# Designing a minibinder against a Bacillaceae GAF domain protein

A methionine, with its flexible, oily side chain, sits on a strand of our target, a GAF domain-containing protein from Bacillaceae. Just before it come an arginine and a lysine, so the site presents hydrophobic surface and positive charge side by side.

Target sequence: MNIDILTNLNLRTSSDFSAIAIVDPIHHQIRWRDAVGSINQRYKGMRKMYGSGIIGAVVRHGRLIVIDESVSDAEEKRLQSPIMLAENLYSAIATTIVVNQEAIGGLLVGSRSKRTYLSEDIEYVLEKAKELGLLIENENKSRN

Starting binder, 79 residues: MKETLKEALEDFFRLALAIREKAGPDADTDAWYWVDEEKGEAGFGARLPGQKFKHYFIANSGDSVEEVRAELREILAAQ

Folding the sequences together gives this model.
Amino acid sequence: MNIDILTNLNLRTSSDFSAIAIVDPIHHQIRWRDAVGSINQRYKGMRKMYGSGIIGAVVRHGRLIVIDESVSDAEEKRLQSPIMLAENLYSAIATTIVVNQEAIGGLLVGSRSKRTYLSEDIEYVLEKAKELGLLIENENKSRN
Amino acid sequence: MKETLKEALEDFFRLALAIREKAGPDADTDAWYWVDEEKGEAGFGARLPGQKFKHYFIANSGDSVEEVRAELREILAAQ
Repeated sequence: MNIDILTNLNLRTSSDFSAIAIVDPIHHQIRWRDAVGSINQRYKGMRKMYGSGIIGAVVRHGRLIVIDESVSDAEEKRLQSPIMLAENLYSAIATTIVVNQEAIGGLLVGSRSKRTYLSEDIEYVLEKAKELGLLIENENKSRN
Repeated sequence: MKETLKEALEDFFRLALAIREKAGPDADTDAWYWVDEEKGEAGFGARLPGQKFKHYFIANSGDSVEEVRAELREILAAQ
């Protein structure tokens, strides 16, 4: 379980919510697997077109995305992100989770307040996304 | 046979995918839903060709399922 990493993400970045998404382009969807700090559990029944939204964007472009007070179109991007709407998030960091040099999904960390994430927050999220990729890789190897 | 809320939202999603396919790869199409069967609630969000993003909140007691479905079918037919 990746719950310890998600819990530490919330604590170290002063965030309210963190979650792991997996992309499935064959079935035209992005689905959320694990989360800490969910207020309504809507993430479990969520389906989204592959290639769009905050997770789709980080996978497609290979770049970390920050939606917070430092971004002029933050509200527009928030409204297009079902996870941010469902969990009442106003600020978020999203990045890819990579296994065997392939982006298999994303990591999202978010706050229910309007704020600005610091460089050290972003760096911590990037570090933990790499750790999550290694954990998922090890799980895959034990299922051969 | 009564249609469940999840079945309605999956039909919305299927219609949105069909719209994207007919509109072509250059269309800026997006859709998503969530369903909470216990509360009888759902959300559907979409950006369809030529439109800005729209979000619908749907409850079991509302007639909005039929209105949303009709809107999606009209957009699909126009592609």

That methionine is the target's Met49. At the start, binder residues Phe13, Leu17, Arg20 and Thr29 gather around it, while the binder's first strand pairs with the target's backbone at Arg47 and Met49.

All structures and binding outcomes here are computed predictions, not measurements. Each trial mutates the incumbent, the best binder so far, and is compared with it.

## Trial 1: D30Q

Problem: Asp30, on the binder's first strand, forms a salt bridge with target Lys48 and a hydrogen bond with target Ser52. What does neutral glutamine do here?

Solution: Predicted binding is about the same, and the incumbent stays. Gln30 rests against Ser52 without either polar bond. Elsewhere, target Arg42 gains a salt bridge with binder Asp36 and a like-charged neighbour in binder Lys39, so gains and losses may cancel.

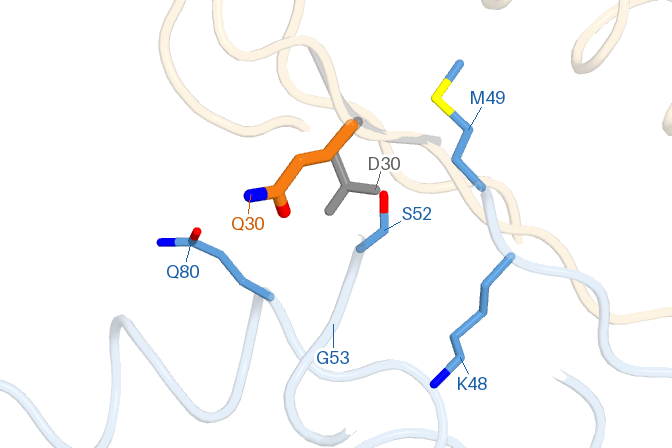
D30Q, with the old side chain gray, the new one orange, and target Lys48, Met49, Ser52, Gly53 and Gln80 blue. Each close-up shows one of several predicted models, with close polar atoms joined by dashes; some don't hold up in repeat predictions, and the text doesn't count them.

## Trial 2: A27S

Problem: Ala27 lies in a binder loop and makes no lasting contact with the target. Does serine change anything?

Solution: The mutant is predicted to bind much more tightly and becomes the incumbent. Ser27 makes no lasting contact either, but binder Val35 gains a backbone hydrogen bond with target Gly45, while binder Trp32 leaves target Leu85. The benefit may be indirect, through longer strand pairing.

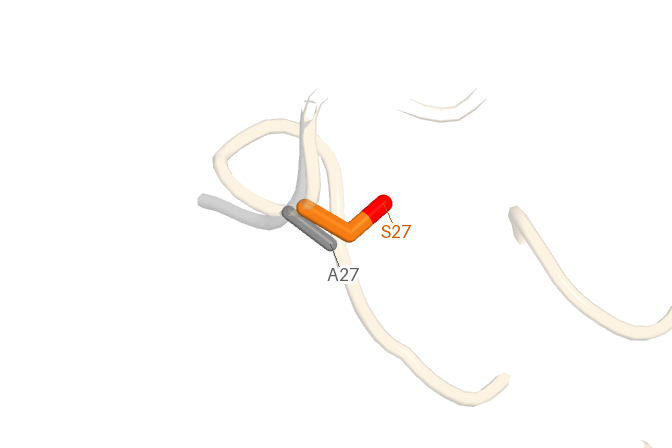
A27S, with no target residue near enough to draw.

## Trial 3: T29V

Problem: Thr29, in the same binder loop, grazes target Met49. What follows when valine replaces its hydroxyl with a methyl group?

Solution: The modelled interaction gets weaker, so the mutation is set aside. Val29 settles against Met49 and binder Phe13 reaches target Gln29, but binder Glu10 loses a salt bridge with target Arg47. In this background, the added packing apparently does not repay the rearrangement.

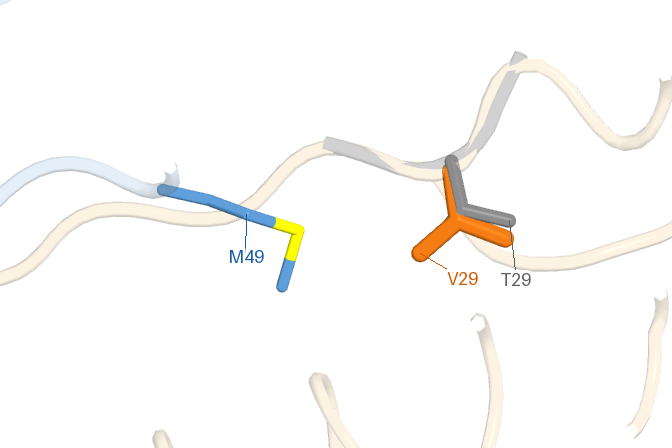
T29V beside target Met49.

## Trial 4: D26E/T29V/A59K

Problem: Of these binder loop residues, Thr29 brushes target Met49, while Asp26 and Ala59 have no regular target partner. How does the combination fare?

Solution: Predicted binding is much weaker, and the incumbent stays. Val29 meets Met49, with Glu26 and Lys59 off the interface. The shifts of trial 3 recur, and the backbone bond from binder Val35 to target Gly45 also goes. Shorter strand pairing may contribute, though no single mutation can be blamed.

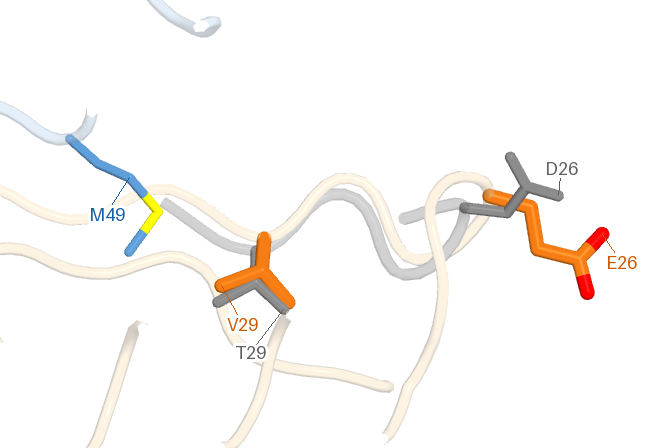
T29V and D26E, with target Met49.

## Trial 5: A59K

Problem: Binder Ala59 has no persistent target contact. What does lysine do there by itself?

Solution: This design is predicted to bind more weakly and is dropped. Lys59 finds no partner, yet once more binder Phe13 gains target Gln29 and binder Glu10 loses target Arg47. The effect seems indirect, by a route the contacts do not reveal.

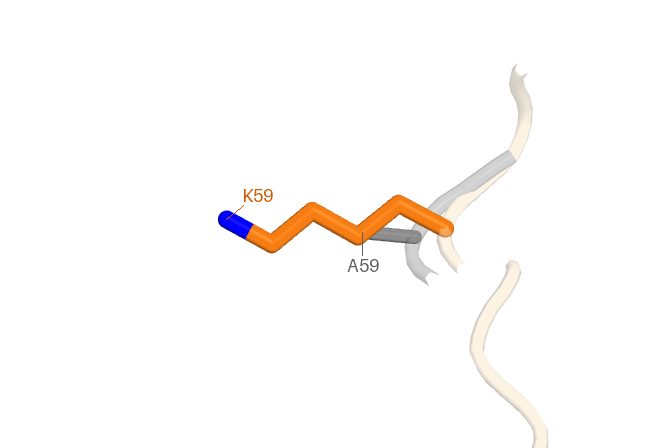
A59K, with no target residue within drawing range.

## Trial 6: H55E

Problem: His55, on the binder's third strand, lightly touches target Leu79 and Leu85. How does glutamate compare?

Solution: The modelled interaction gets much weaker, so His55 stays. Glu55 holds no target contact, and binder Phe13 and Glu10 shift as in trial 5. A carboxylate is costly to remove from water, which probably makes it a poor neighbour for leucines.

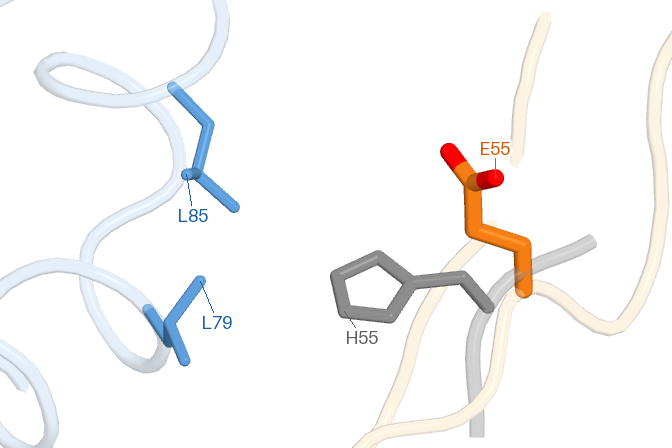
H55E with target Leu79 and Leu85.

## Trial 7: T29V/G43A/A59K

Problem: Binder Thr29 skims target Met49, while binder Gly43, on the second strand, and Ala59 lack stable target contacts. What happens when all three change?

Solution: Predicted binding is stronger, and all three mutations enter the incumbent. Val29 lies against Met49, while Ala43 and Lys59 stay off the target. Binder Phe13 gains target Gln29 and binder Glu10 loses target Arg47 here too, so that exchange cannot by itself explain the earlier setbacks.

T29V and A59K were each unfavorable alone. Alanine may steady the strand better than flexible glycine, but G43A is never tested separately, so the credit belongs to the combination.

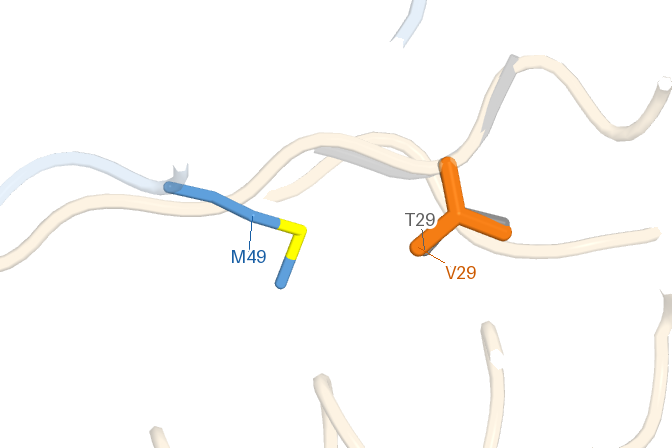
T29V next to target Met49.

## Trial 8: F13I/A16I/L17I

Problem: On the binder's first helix, Phe13 contacts target Gln29, Lys48 and Met49, Ala16 grazes Met49, and Leu17 lies against target His28 and Met49. What if all become isoleucine?

Solution: The mutant is predicted to bind much more weakly and is discarded. It has no reliable placement on the target, so its contacts cannot be read. Losing the aromatic ring and crowding the helix with beta-branched side chains may spoil the fit around Met49.

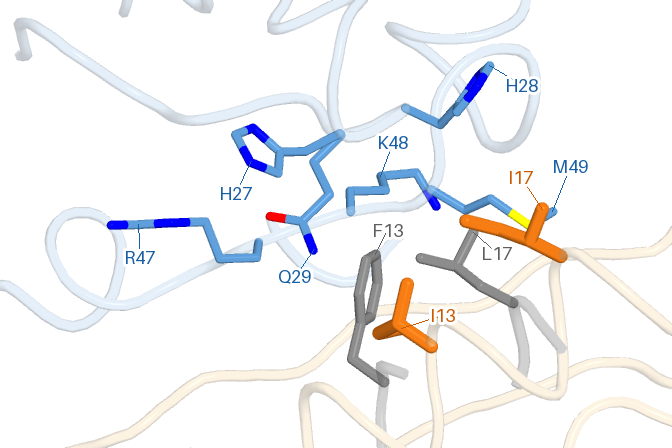
F13I and L17I, with target His27, His28, Gln29, Arg47, Lys48 and Met49.

## Trial 9: D26E

Problem: Binder Asp26 has no lasting target partner. Does a longer side chain of the same charge matter?

Solution: The modelled interaction is essentially unchanged, and Asp26 is retained. Glu26 also stays off the target, as might be expected of a conservative swap in a loop outside the interface.

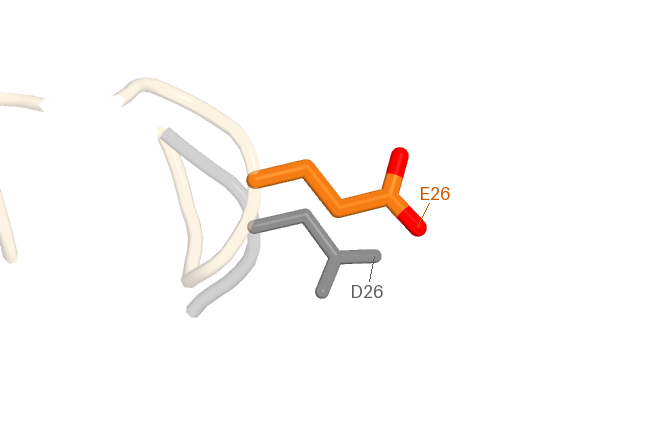
D26E, with no target residue close enough to show.

## Trial 10: L17A

Problem: Binder Leu17 nestles against target His28 and Met49. What comes of shortening it to alanine?

Solution: Predicted binding is weaker, so leucine stays. Ala17 only just reaches Met49 and loses His28. Binder Phe13 picks up target Arg47, while the binder's own Arg47 loses its hydrogen bond to target Gln80. A methyl group is probably too short to fill this part of the interface.

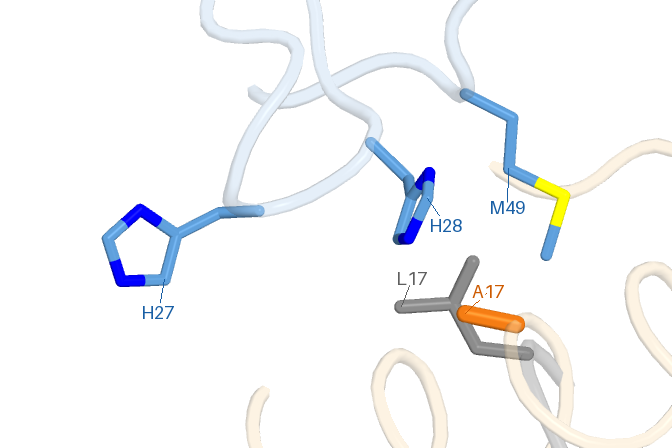
L17A with target His27, His28 and Met49.

## Trial 11: L17Q/R20F/K39E

Problem: Binder Leu17 contacts target His28 and Met49. Binder Arg20 lies along Met49 and hydrogen-bonds to the backbone of target Tyr50, while binder Lys39, in a loop, has no steady partner. How do these replacements fare together?

Solution: The modelled interaction gets weaker, and none is kept. Gln17 only brushes target His27, His28 and Met49, Phe20 keeps Met49 without the Tyr50 bond, and Glu39 stays unengaged. Amid other packing shifts, binder Val35 loses its backbone bond with target Gly45. The lost hydrogen bonds may matter, but the mutations' effects cannot be separated.

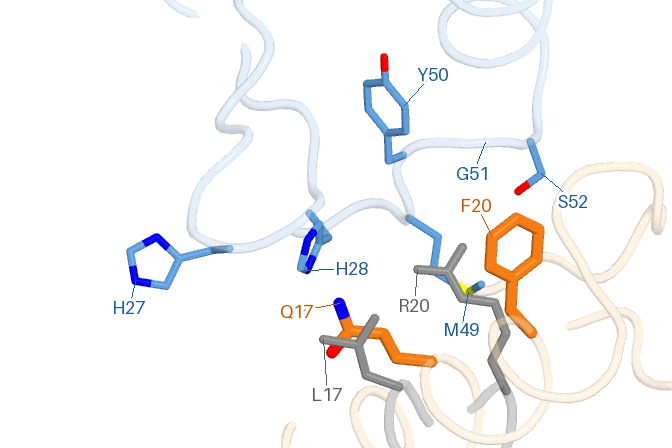
L17Q and R20F, with target residues including His27, His28, Met49 and Tyr50.

## Trial 12: L17I/V29A/R47Y

Problem: Binder Leu17 and Val29 both press on target Met49, with Leu17 also meeting target His28. Binder Arg47, on the second strand, hydrogen-bonds to target Gln80. What is the effect of changing all three?

Solution: Predicted binding is much weaker, leaving the incumbent in place. Ile17 keeps Met49 but loses His28, Ala29 hardly reaches Met49, and Tyr47 merely grazes Gln80. Thinner packing and the missing hydrogen bond could both contribute.

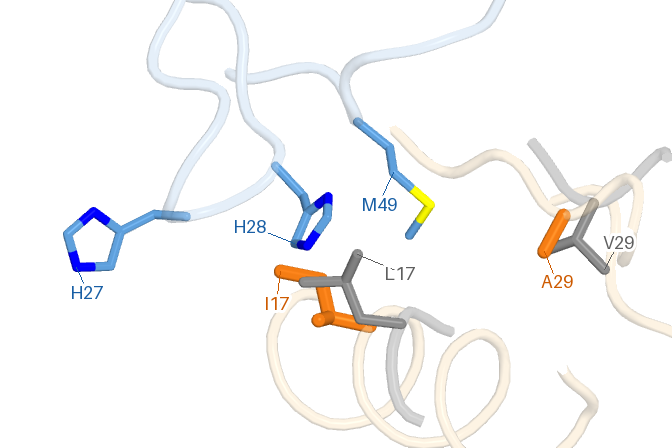
L17I and V29A, with target His27, His28 and Met49.

## Trial 13: R20M

Problem: Binder Arg20 touches both target Met49 and the backbone of target Tyr50. How does an uncharged, flexible methionine compare?

Solution: This mutant is predicted to bind much more weakly, and Arg20 stays. Met20 still contacts Met49 but cannot donate the hydrogen bond to Tyr50. Losing that bond with no new local contact in return is a plausible cause. A new salt bridge elsewhere, from binder Glu41 to target Arg42, evidently does not compensate.

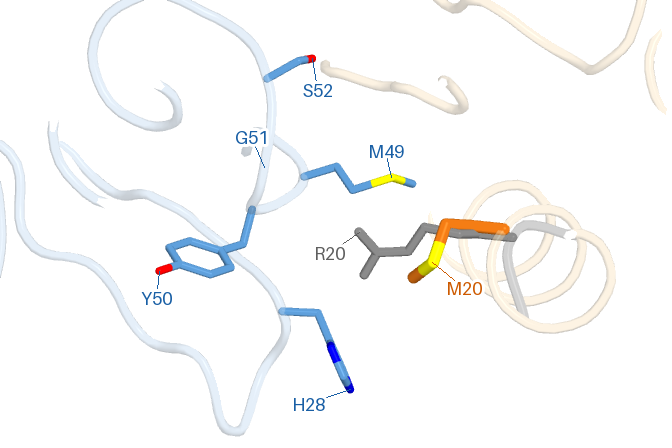
R20M with target His28, Met49, Tyr50, Gly51 and Ser52.

## Trial 14: V29I

Problem: Binder Val29 sits against target Met49. What does the extra carbon of isoleucine do?

Solution: Predicted binding holds about level, and valine remains. Ile29 makes the same contact, suggesting that there is room for the larger side chain but little more surface for it to cover.

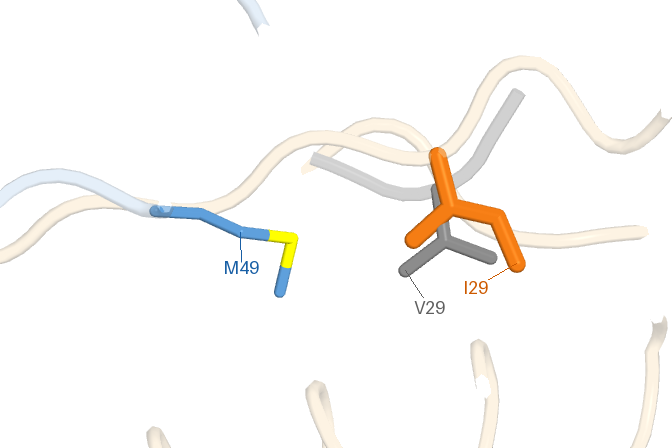
V29I beside target Met49.

## Trial 15: D28N/V35S/E41I

Problem: In the binder, loop residue Asp28 has no regular target contact, first-strand Val35 shares a backbone hydrogen bond with target Gly45, and second-strand Glu41 skims target Arg42. What do these mutations do together?

Solution: The modelled interaction gets weaker, so the incumbent stands. Asn28 stays off the target, Ile41 still skims Arg42, and Ser35 brushes Arg42 and Gly45 without the backbone bond. Binder Glu10 regains its salt bridge with target Arg47. Serine favors strands less than valine and may loosen the pairing, though this trial does not isolate it.

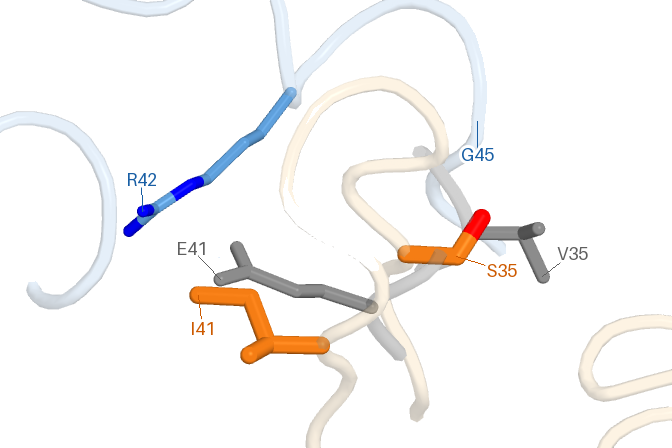
V35S and E41I, with target Arg42 and Gly45.

## Trial 16: D36N

Problem: Asp36, on the binder's first strand, makes glancing contact with target Gln41. What if it becomes a neutral amide?

Solution: Weaker binding is predicted, and Asp36 is kept. Asn36 has no lasting target contact. Hydrogen bonds appear from binder Glu10 to target Gln29 and from binder Trp34 to the backbone of target Arg42, but binder Lys6 comes near the like charge of target Arg47. Removing a negative charge may be unfavorable at such a positive site.

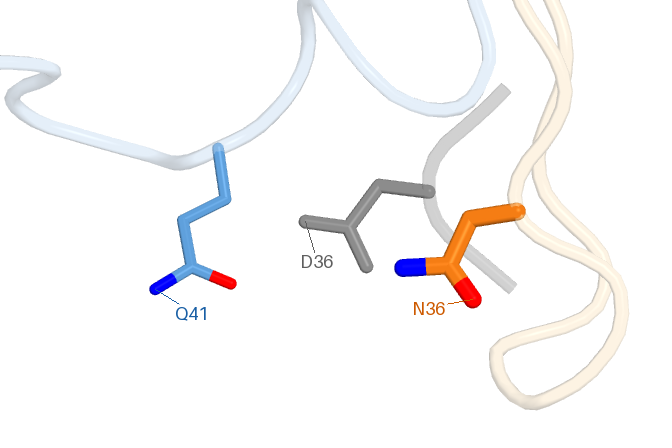
D36N with target Gln41.

## Trial 17: S64I

Problem: Ser64, on the binder's second helix, makes no sustained contact with the target. Does isoleucine make a difference?

Solution: The design is predicted to bind more tightly and becomes the incumbent. Ile64 is also off the interface, and the unchanged contacts do not explain the gain. Better packing within the binder is one possibility.

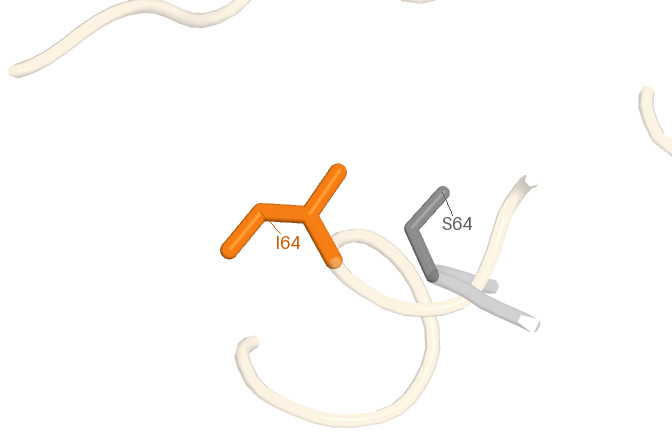
S64I, with no target residue near enough to appear.

## Trial 18: L17Q

Problem: Binder Leu17 still rests on target His28 and Met49. What does glutamine do as a lone mutation?

Solution: Predicted binding is about the same, so Leu17 stays. Gln17 keeps the Met49 contact and hydrogen-bonds to the backbone of target His27 and His28, while binder Asp30 loses its packing against target Ser52. Unlike alanine, glutamine seems long enough to trade hydrophobic contact for polar bonds.

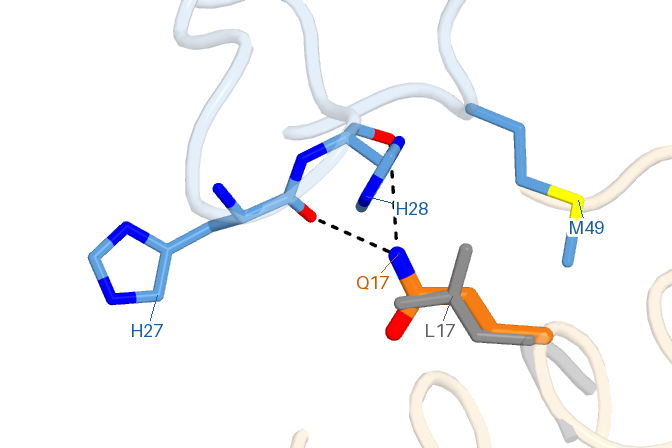
L17Q with target His27, His28 and Met49.

## Trial 19: R20Y

Problem: Binder Arg20 runs alongside target Met49 and bonds to the backbone of target Tyr50. How does tyrosine fare in its place?

Solution: The modelled interaction is about as strong as before, and the incumbent stays. Tyr20 gives up the Tyr50 bond but covers target His28 as well as Met49. Binder Tyr33 gains a hydrogen bond to target Arg47, while binder Arg47 and Phe53 lose target Gln80. The new contacts may supply compensation that methionine lacked, although that comparison spans different incumbents.

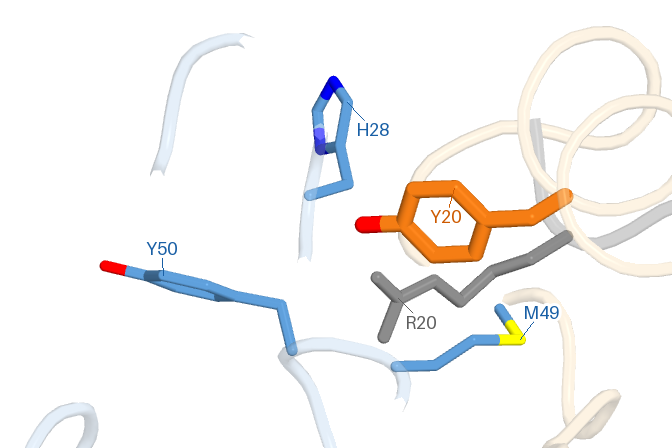
R20Y with target His28, Met49 and Tyr50.

## The final design

The best design carries A27S/T29V/G43A/A59K/S64I. It is predicted to bind much more tightly than the starting binder, and its interface is modelled with confidence.

Final sequence: MKETLKEALEDFFRLALAIREKAGPDSDVDAWYWVDEEKGEAAFGARLPGQKFKHYFIKNSGDIVEEVRAELREILAAQ

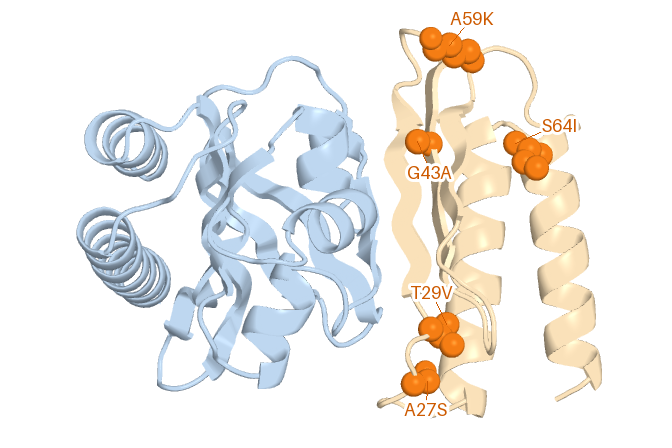
The whole final complex, with the target pale blue, the binder pale orange, and side chains that differ from the start as orange spheres.

## What this target wants from a binder

The predictions favor a binder strand paired with the target's strand, with binder Ala31 and Tyr33 bonding through their backbones to target Met49 and Arg47. Aromatic side chains flank the pairing: binder Trp32 meets target Lys48 and Pro82, and binder Trp34 meets target Arg42 and Met46. None of these binder positions was mutated, so their importance is inferred from structure alone.

Around target Met49, the predictions favor substantial side chains at binder positions 13, 17 and 20. Phe13 supplies a ring, position 17 accepts leucine or glutamine, and position 20 accepts arginine or tyrosine. Each reaches another target residue besides Met49. Nearby, binder Asp30 can give up its salt bridge at little predicted cost. On the helical side of the site, binder His55 suits target Leu85, and binder Arg47 and Phe53 engage target Gln80.

The predictions argue against alanine at binder position 17, methionine at 20, asparagine at 36, glutamate at 55, and a cluster of isoleucines on the first helix. They also reward attention beyond the interface: of the retained mutations, only T29V touched the target when introduced, so the others may act by shaping the binder that presents these contacts.